The starting design is a 120-residue nanobody set against an acetyltransferase of the GNAT family from Methanosarcina thermophila.

Target: MDSPKSFVRVAYNQSKNIIIGVAVSSIISEYPWSKKYGVIADIVVDSNFRRMGVGKKLVEDAENLLKTNFVKDIFIEINNDNTISKSFFSKLSYRIISVTACKRID

Starting design: QVQLQESGGGLVQAGGSLRLSCAASGSSSAFFLMGWYRQAPGKQRELVAHSIRNHGSIYADSVKGRFTISRDNAKNTVYLQMNSLKPEDTAVYYCNALERLRGGSGRHYWGQGTQVTVSS

Here is the predicted structure of the unmutated complex.
């Protein structure tokens, strides 16, 4: 039974004593012989603390953690209409490598 | 409008147990974080525990092994099982939820608090 390794990292604001950001990432290795890769599953930043670099620091922390676990490829899924996230990750050197399309049948 | 309602607080003897509940209403989305902070008189508010949707939980060191957070996503409700209670656990316990907004933003909501008093 596979046990994917997951990391939850938080940004804590000490003056307000509150979590202001969270990043969730995982290492995926389907088989013992397969190359493992990373996924940044979620990044959330408190809206009152935006534009202070919290999101960038959370991503960089997640990347460093994945790097120390010998992960070279990091993936994230972004909804096509989420232009803010697309711009944010593009500035962090992420590039689009695939798209997923769907059709609802009534 | 999002509303958080705590319940389950009260007076208990040291070594006893309490179970807190916090139900969220007024939002159709599941919250990314749901959990608890506490504040004792004259002290700063501190994190107690957070449940991170589908990704586990975070605990303050002072409560690890004694408190357990759990979550019912269908009911938008979080629970805090508090065992082996000590007088220093006496505080107002506040429910907190972080709603995910579009674009990776989040918004915090707070409950009104429930008093927990642990007598020696």
């Amino acid at each position: 039974m596979d046990s994917p390794k997951s990391f939850v990292r938080v940004a804590y604001n000490q003056s307000k004593n509150i979590i202001i950001g969270v990043a969730v990432s995982s290492i995926i290795s389907e088989y013992p012989w397969s190359k493992k890769y990373g996924v940044i599953a979620d990044i959330v930043v408190d809206s009152n603390f935006r534009r202070m670099g919290v999101g960038k620091k959370l991503v960089e922390d997640a990347e460093n953690l994945l790097k120390t676990n010998f992960v070279k490829d990091i993936f994230i899924e972004i909804n096509n209409d989420n232009t803010i996230s697309k711009s944010f990750f593009s500035k962090l050197s992420y590039r689009i490598i695939s798209v997923t399309a769907c059709k609802r049948i009534d | 409008q999002v509303q958080l309602q705590e319940s389950g607080g009260g007076l208990v003897q040291a070594g006893g147990s309490l179970r807190l509940s916090c139900a969220a209403s007024g939002s159709s989305s599941a919250f990314f974080l749901m959990g608890w902070y506490r504040q004792a008189p004259g002290k700063q508010r501190e994190l107690v525990a957070h449940s991170i949707r589908n990704h586990g939980s975070i605990y303050a060191d002072s409560v690890k092994g004694r408190f357990t957070i759990s979550r019912d996503n269908a009911k938008n409700t979080v629970y805090l099982q508090m065992n082996s209670l000590k007088p220093e656990d006496t505080a107002v316990y506040y429910c907190n939820a972080l709603e995910r907004l579009r674009g990776g933003s989040g918004r915090h909501y707070w409950g009104q608090g429930t008093q927990v008093t642990v007598s020696s």

Numbering is sequential along each chain, rather than following an antibody scheme. All structures and outcomes here are computed predictions, untested by experiment.

The binder's CDR3 runs along a target strand, with Gly104 and Gly106 making backbone hydrogen bonds to target Val45, and Arg100 forming a salt bridge with target Asp42. CDR1 covers target Val22, while CDR2 reaches target Val8 and Val24. Framework residues Tyr37 and Trp110 join His108 against target Ile18. Every mutation below is in the binder and is judged against the working design, the best so far.

## Step 1: CDR1 and CDR3

What happens with p.Phe32Leu, p.Leu98Phe and p.His108Phe together?

Prediction: The modelled interaction gets weaker, and the starting design stays. The original residues all touch the target, with His108 hydrogen-bonding to the backbone of target Ile19. Phenylalanine's side chain cannot make that bond, but the mutant has no reliable pose, so the cause remains open.

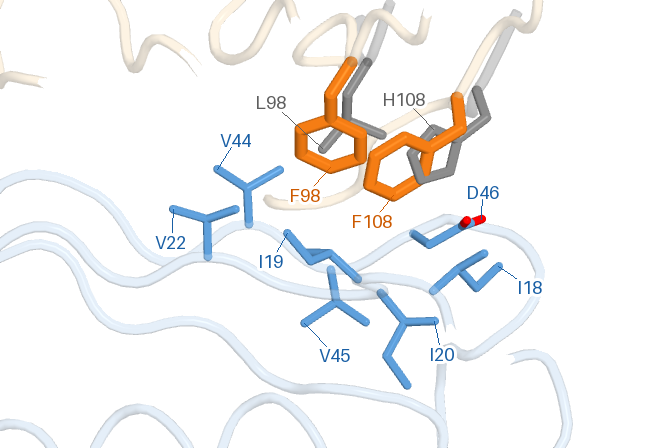
Binder p.His108Phe and p.Leu98Phe near target Ile18, Ile19 and Val44, with old side chains gray, new ones orange and target residues blue. Only one of the repeated predictions is pictured each time, with dashes for its possible hydrogen bonds; the text follows the consensus of the predictions, so the two can differ.

## Step 2: Position 104

What does p.Gly104Leu do alone in CDR3?

Prediction: It strengthens the modelled interaction and enters the working design. Leucine keeps glycine's backbone bond to target Val45 and adds packing against Phe88 on a target helix. Covering this hydrophobic surface probably explains the gain.

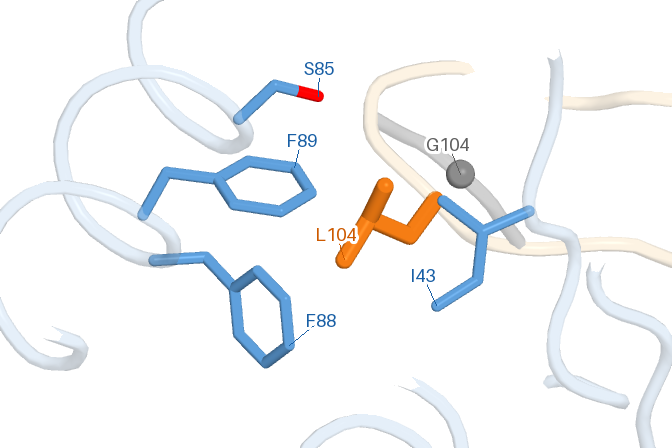
Binder p.Gly104Leu beside target Ile43, Ser85 and Phe88.

## Step 3: Positions 100 and 106

How do p.Arg100Phe and p.Gly106Phe fare in CDR3?

Prediction: The modelled interaction weakens, so neither is kept. Phe106 retains backbone pairing and spreads over target Ile19 to Gly21 and Val44 to Asp46. Phe100, however, only rests against target Asp42 and Val44, with no salt bridge, and binder Phe32 and Leu98 lose target Val44. The added packing may not repay those losses.

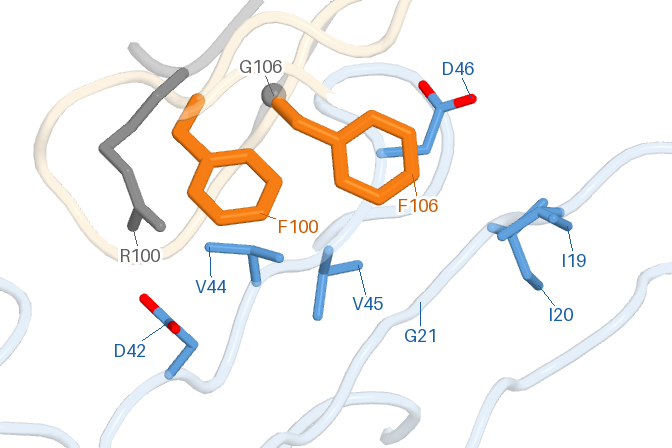
Binder p.Gly106Phe and p.Arg100Phe with target Ile19, Asp42 and Val44.

## Step 4: CDR2 and CDR3

What follows from p.His55Tyr, p.Ser105Asp and p.Gly106Ala?

Prediction: A stronger modelled interaction results, and all three are carried forward. Tyr55 keeps histidine's contact with target Val24 and adds a hydrogen bond to target Asp42, which binder Arg53 now also engages through a salt bridge. Asp105 pairs with target Arg50, which serine by now only grazes, while Ala106 preserves the backbone bonds. Complementary charges plausibly help, though no mutation is isolated.

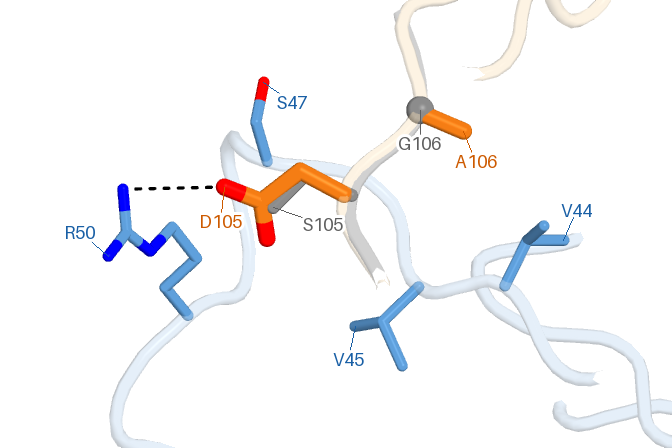
Binder p.Gly106Ala and p.Ser105Asp beside target Val45, Ser47 and Arg50.

## Step 5: Positions 33 and 98

Where do p.Leu33Asn and p.Leu98Tyr take the design?

Prediction: The modelled interaction becomes much weaker, and both are dropped. Tyr98 gains backbone partners in target Ile19 and Ile20, where leucine only brushed target Val44. But polar Asn33 gives up leucine's packing on target Ile19 and Val22, and binder Phe32 loses its packing too. CDR1's loss of hydrophobic contact is a likely cost.

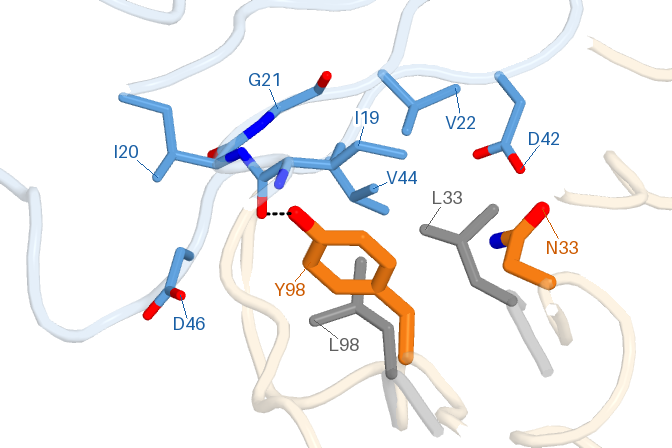
Binder p.Leu98Tyr and p.Leu33Asn near target Ile19, Ile20 and Val22.

## Step 6: All three loops

What about p.Leu33Gln, p.Tyr55Pro and p.Leu104Trp?

Prediction: These weaken the modelled interaction sharply and are discarded. Trp104 extends beyond target Phe88 to Ile43 and Gly55. Meanwhile Gln33 leaves target Ile19 and Val22, and Pro55 leaves target Val24 and Asp42. Disengaging these positions may outweigh anything the larger ring offers.

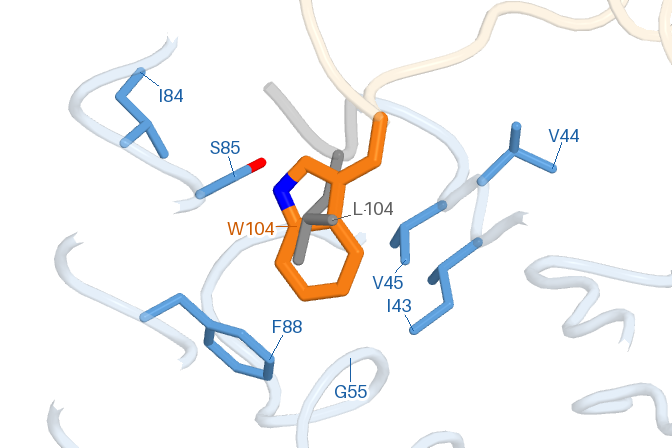
Binder p.Leu104Trp among target Ile43, Gly55 and Phe88.

## Step 7: Positions 53, 106 and 108

How does the design respond to p.Arg53Tyr, p.Ala106Gly and p.His108Trp?

Prediction: Its modelled interaction gets weaker, so the working design stands. Gly106 keeps the backbone bonds, and Trp108 still bonds to target Ile19, although it loses target Ile18. Uncharged Tyr53 makes no lasting contact, leaving the missing salt bridge to target Asp42 as one suspect.

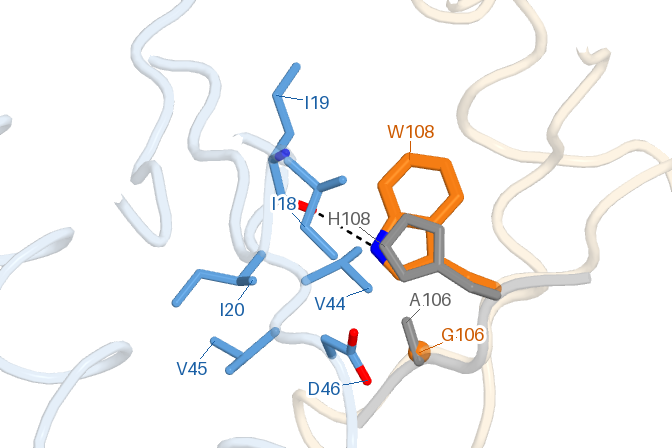
Binder p.Ala106Gly and p.His108Trp with target Ile18, Ile19 and Val45.

## Step 8: Positions 32, 52 and 107

What comes of p.Phe32Leu, p.Ile52Val and p.Arg107Glu?

Prediction: The modelled interaction grows stronger, and all three join the working design. The smaller Leu32 still covers target Val22, Asp42 and Val44, and Val52 still meets target Val8. Position 107 has no steady contact with either charge. Binder Leu104 gains target Ile43 and Ala106 gains target Val44, hinting at a closer fit, but the mutated residues' own contacts do not explain the result.

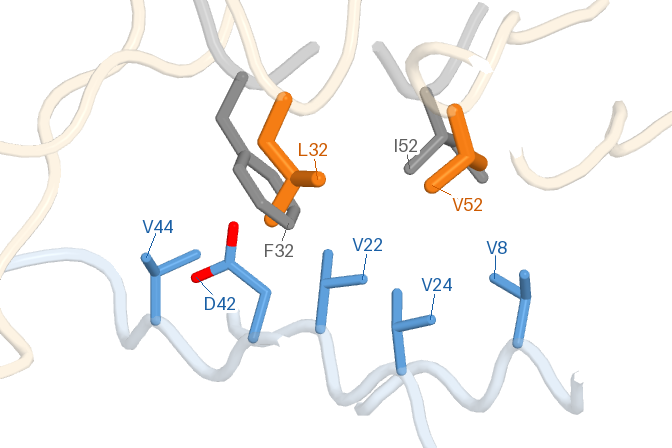
Binder p.Phe32Leu and p.Ile52Val against target Val8, Val22 and Val44.

## Step 9: Positions 33, 104 and 108

What is the effect of p.Leu33Tyr, p.Leu104Trp and p.His108Met?

Prediction: The set yields a weaker modelled interaction and is set aside. Tyr33 keeps leucine's partners, and Trp104 adds target Gly55. Met108 packs against target Ile18 and Asp46 but lacks histidine's bond to the target Ile19 backbone. That loss or the extra aromatic bulk could be responsible.

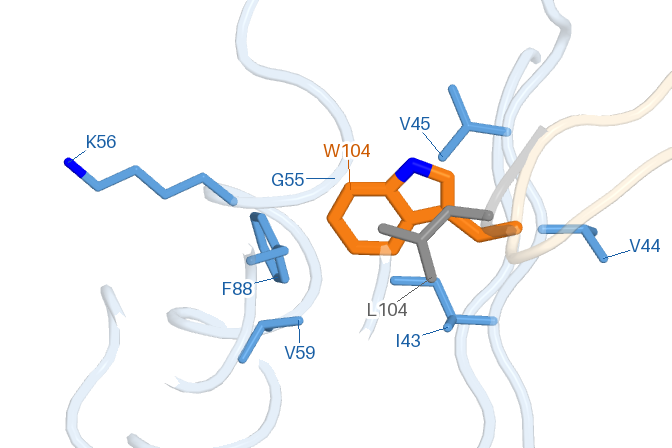
Binder p.Leu104Trp with target Ile43, Gly55 and Phe88.

## Step 10: Positions 56 and 108

What do p.Gly56Ala and p.His108Gln bring?

Prediction: The modelled interaction is essentially unchanged, and the working design stays. Ala56 adds a contact with target Val8. Glutamine's amide preserves the bond to target Ile19 while exchanging packing on target Ile18 for packing and a hydrogen bond at target Asp46. Gains and losses may cancel.

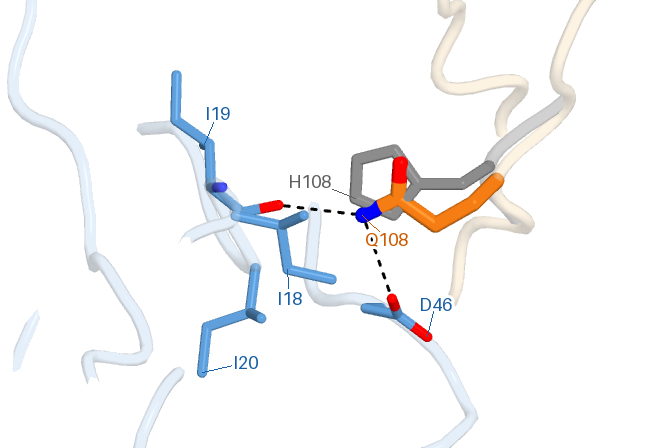
Binder p.His108Gln beside target Ile18, Ile19 and Asp46.

## Step 11: Positions 53, 100 and 103

How do p.Arg53Phe, p.Arg100Lys and p.Gly103Arg combine?

Prediction: Together they make the modelled interaction far weaker, and none is retained. Lys100 keeps its salt bridge to target Asp42, but Phe53 cannot. Where glycine skimmed a target helix, Arg103 reaches target Ile43, Ile76 and Glu77. Binder Leu104 switches its backbone bond from target Val45 to Ile43, suggesting that the loop is displaced.

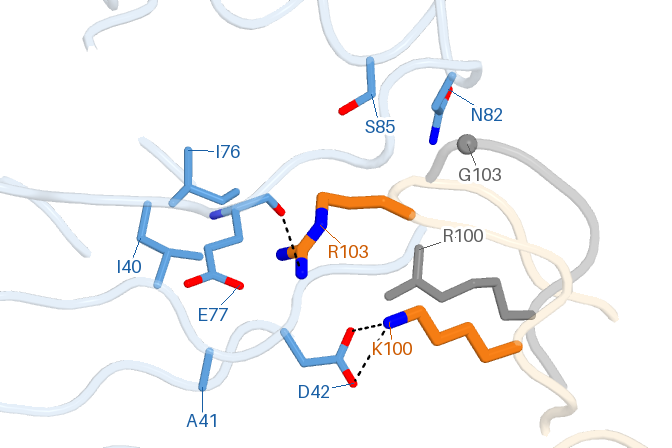
Binder p.Gly103Arg and p.Arg100Lys near target Asp42, Ile76 and Glu77, with the old binder superimposed on the new pose.

## Step 12: Positions 33 and 98

What happens when p.Leu33Met accompanies p.Leu98Tyr?

Prediction: The modelled interaction weakens, and both leucines stay. Tyr98 adds bonds to the backbone of target Ile20 and Asp46. Met33 holds target Val22 but loses Ile19, and binder Leu104 loses target Ile43. The new polar contacts may come at the expense of hydrophobic fit.

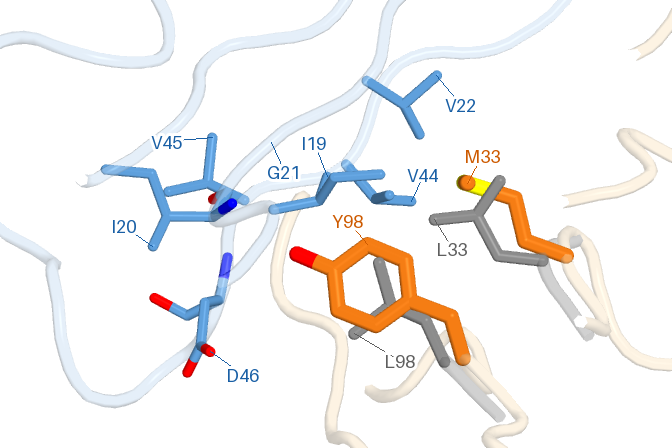
Binder p.Leu98Tyr and p.Leu33Met with target Ile19, Ile20, Val22 and Asp46.

## Step 13: Positions 30 and 100

How does p.Ala30Tyr fare alongside p.Arg100Lys?

Prediction: This pair makes the modelled interaction stronger and is adopted. Tyr30 packs against and hydrogen-bonds to target Asp42, which alanine did not reach. Lys100 loses arginine's bond to the target Ile43 backbone but keeps the salt bridge and target Val44 packing. Binder Gly103 also gains a backbone bond to target Ser85. These new bonds may help, though the mutations' shares cannot be separated.

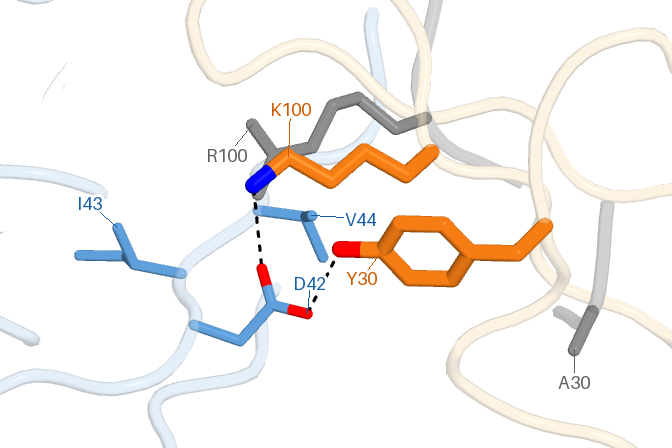
Binder p.Arg100Lys and p.Ala30Tyr around target Asp42 and Val44.

## Step 14: Positions 53, 106 and 108

What results from p.Arg53Val, p.Ala106Trp and p.His108Val?

Prediction: A much weaker modelled interaction rules them out. No dependable pose emerges, so any explanation is tentative. Valine can reproduce neither Arg53's salt bridge to target Asp42 nor His108's bond to target Ile19, and tryptophan may crowd the backbone pairing at target Val45.

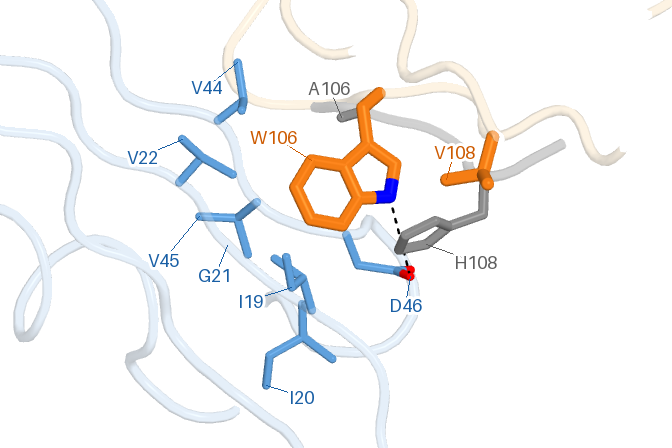
Binder p.Ala106Trp and p.His108Val near target Ile19, Val44 and Val45.

## Step 15: Positions 53 and 58

What do p.Arg53Trp and p.Ile58Pro do in CDR2?

Prediction: They greatly weaken the modelled interaction and are left behind. Trp53 forfeits the salt bridge to target Asp42, and Pro58 loses isoleucine's light contact with target Val8, Val10 and Ile19. Proline also removes a backbone NH and could distort the binder locally.

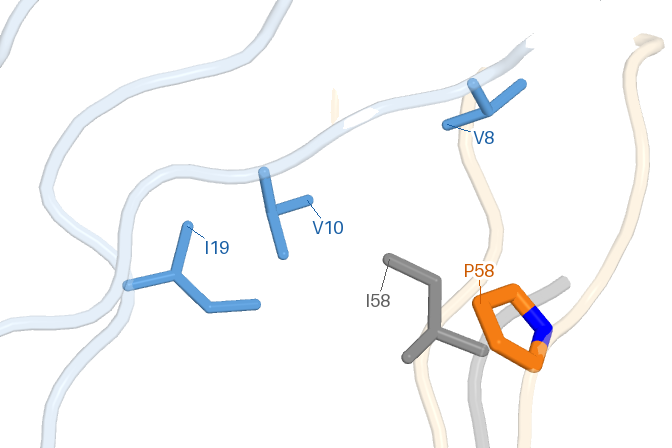
Binder p.Ile58Pro near target Val8, Val10 and Ile19.

## Step 16: Positions 32, 53 and 98

Where do p.Leu32Phe, p.Arg53Leu and p.Leu98Ile lead?

Prediction: The modelled interaction ends up far weaker, leaving the working design in place. Phe32 keeps the same partners, and position 98 remains marginal. Leu53 loses its hold on target Asp42, and binder Tyr30's hydrogen bond there disappears too, pointing to that polar cluster as the likely cause.

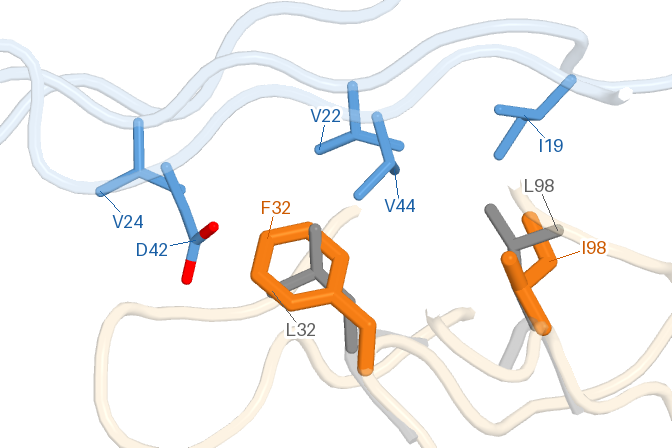
Binder p.Leu32Phe and p.Leu98Ile with target Val22, Asp42 and Val44.

## Step 17: Positions 30 and 103

What is the outcome of p.Tyr30Arg with p.Gly103Asn?

Prediction: The modelled interaction gets weaker, and neither is kept. Despite its positive charge, Arg30 does not take over tyrosine's contacts with target Asp42. Asn103 trades the backbone bond to target Ser85 for packing on target Ile84. Either lost hydrogen bond could matter.

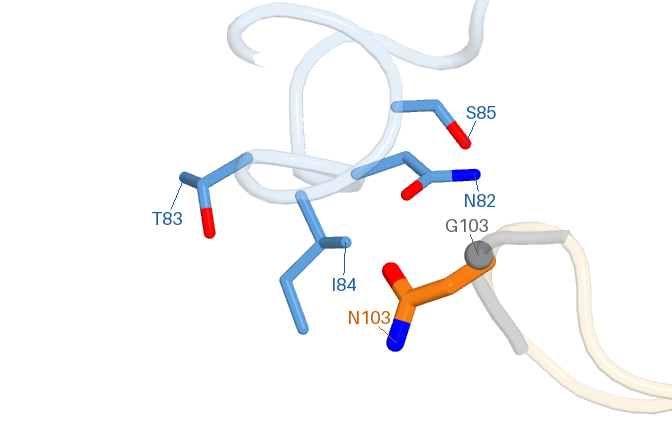
Binder p.Gly103Asn beside target Ile84 and Ser85.

## What this target wants

The best design combines the mutations from steps 2, 4, 8 and 13. Its modelled interaction is far stronger than the starting design's, and its interface is confidently predicted.

Final design: QVQLQESGGGLVQAGGSLRLSCAASGSSSYFLLMGWYRQAPGKQRELVAHSVRNYGSIYADSVKGRFTISRDNAKNTVYLQMNSLKPEDTAVYYCNALEKLRGLDAEHYWGQGTQVTVSS

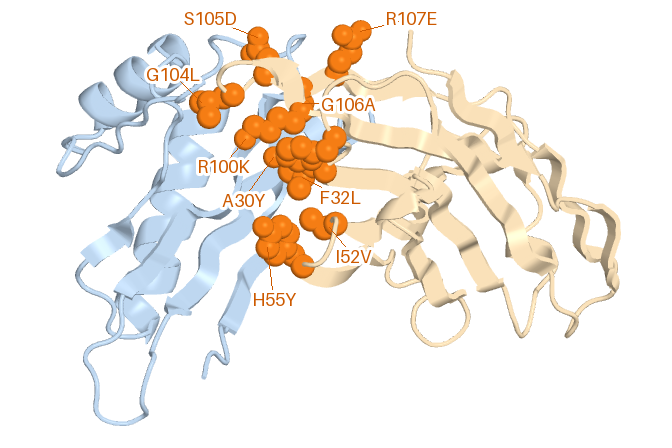
The final complex, with the target pale blue, the binder pale orange and side chains that differ from the start as orange spheres.

The predictions favor a CDR3 that pairs its backbone with target Val45 and Ser47, with a small residue at binder position 106, glycine at 103 and aspartate at 105 facing target Arg50. Leucine at 104, against target Ile43 and Phe88, is the only gain traced to a single mutation.

Around target Asp42, they favor the binder's positively charged Arg53 and Lys100, together with hydrogen-bonding Tyr30. The hydrophobic strand surface at target Val8, Ile19, Val22, Val24 and Val44 suits binder Leu32, Leu33, Val52 and Tyr55. Binder position 108 appears to suit a hydrogen-bond donor such as histidine or glutamine for the target Ile19 backbone, beside framework Tyr37 and Trp110 on target Ile18.

The predictions disfavor removing the charge at binder position 53, placing polar residues at 33, introducing proline into CDR2, and putting large aromatics at 98, 104 or 106. Those warnings all come from combined mutations, so they remain inferences, but they repeatedly show that extra contacts need not strengthen the modelled interaction.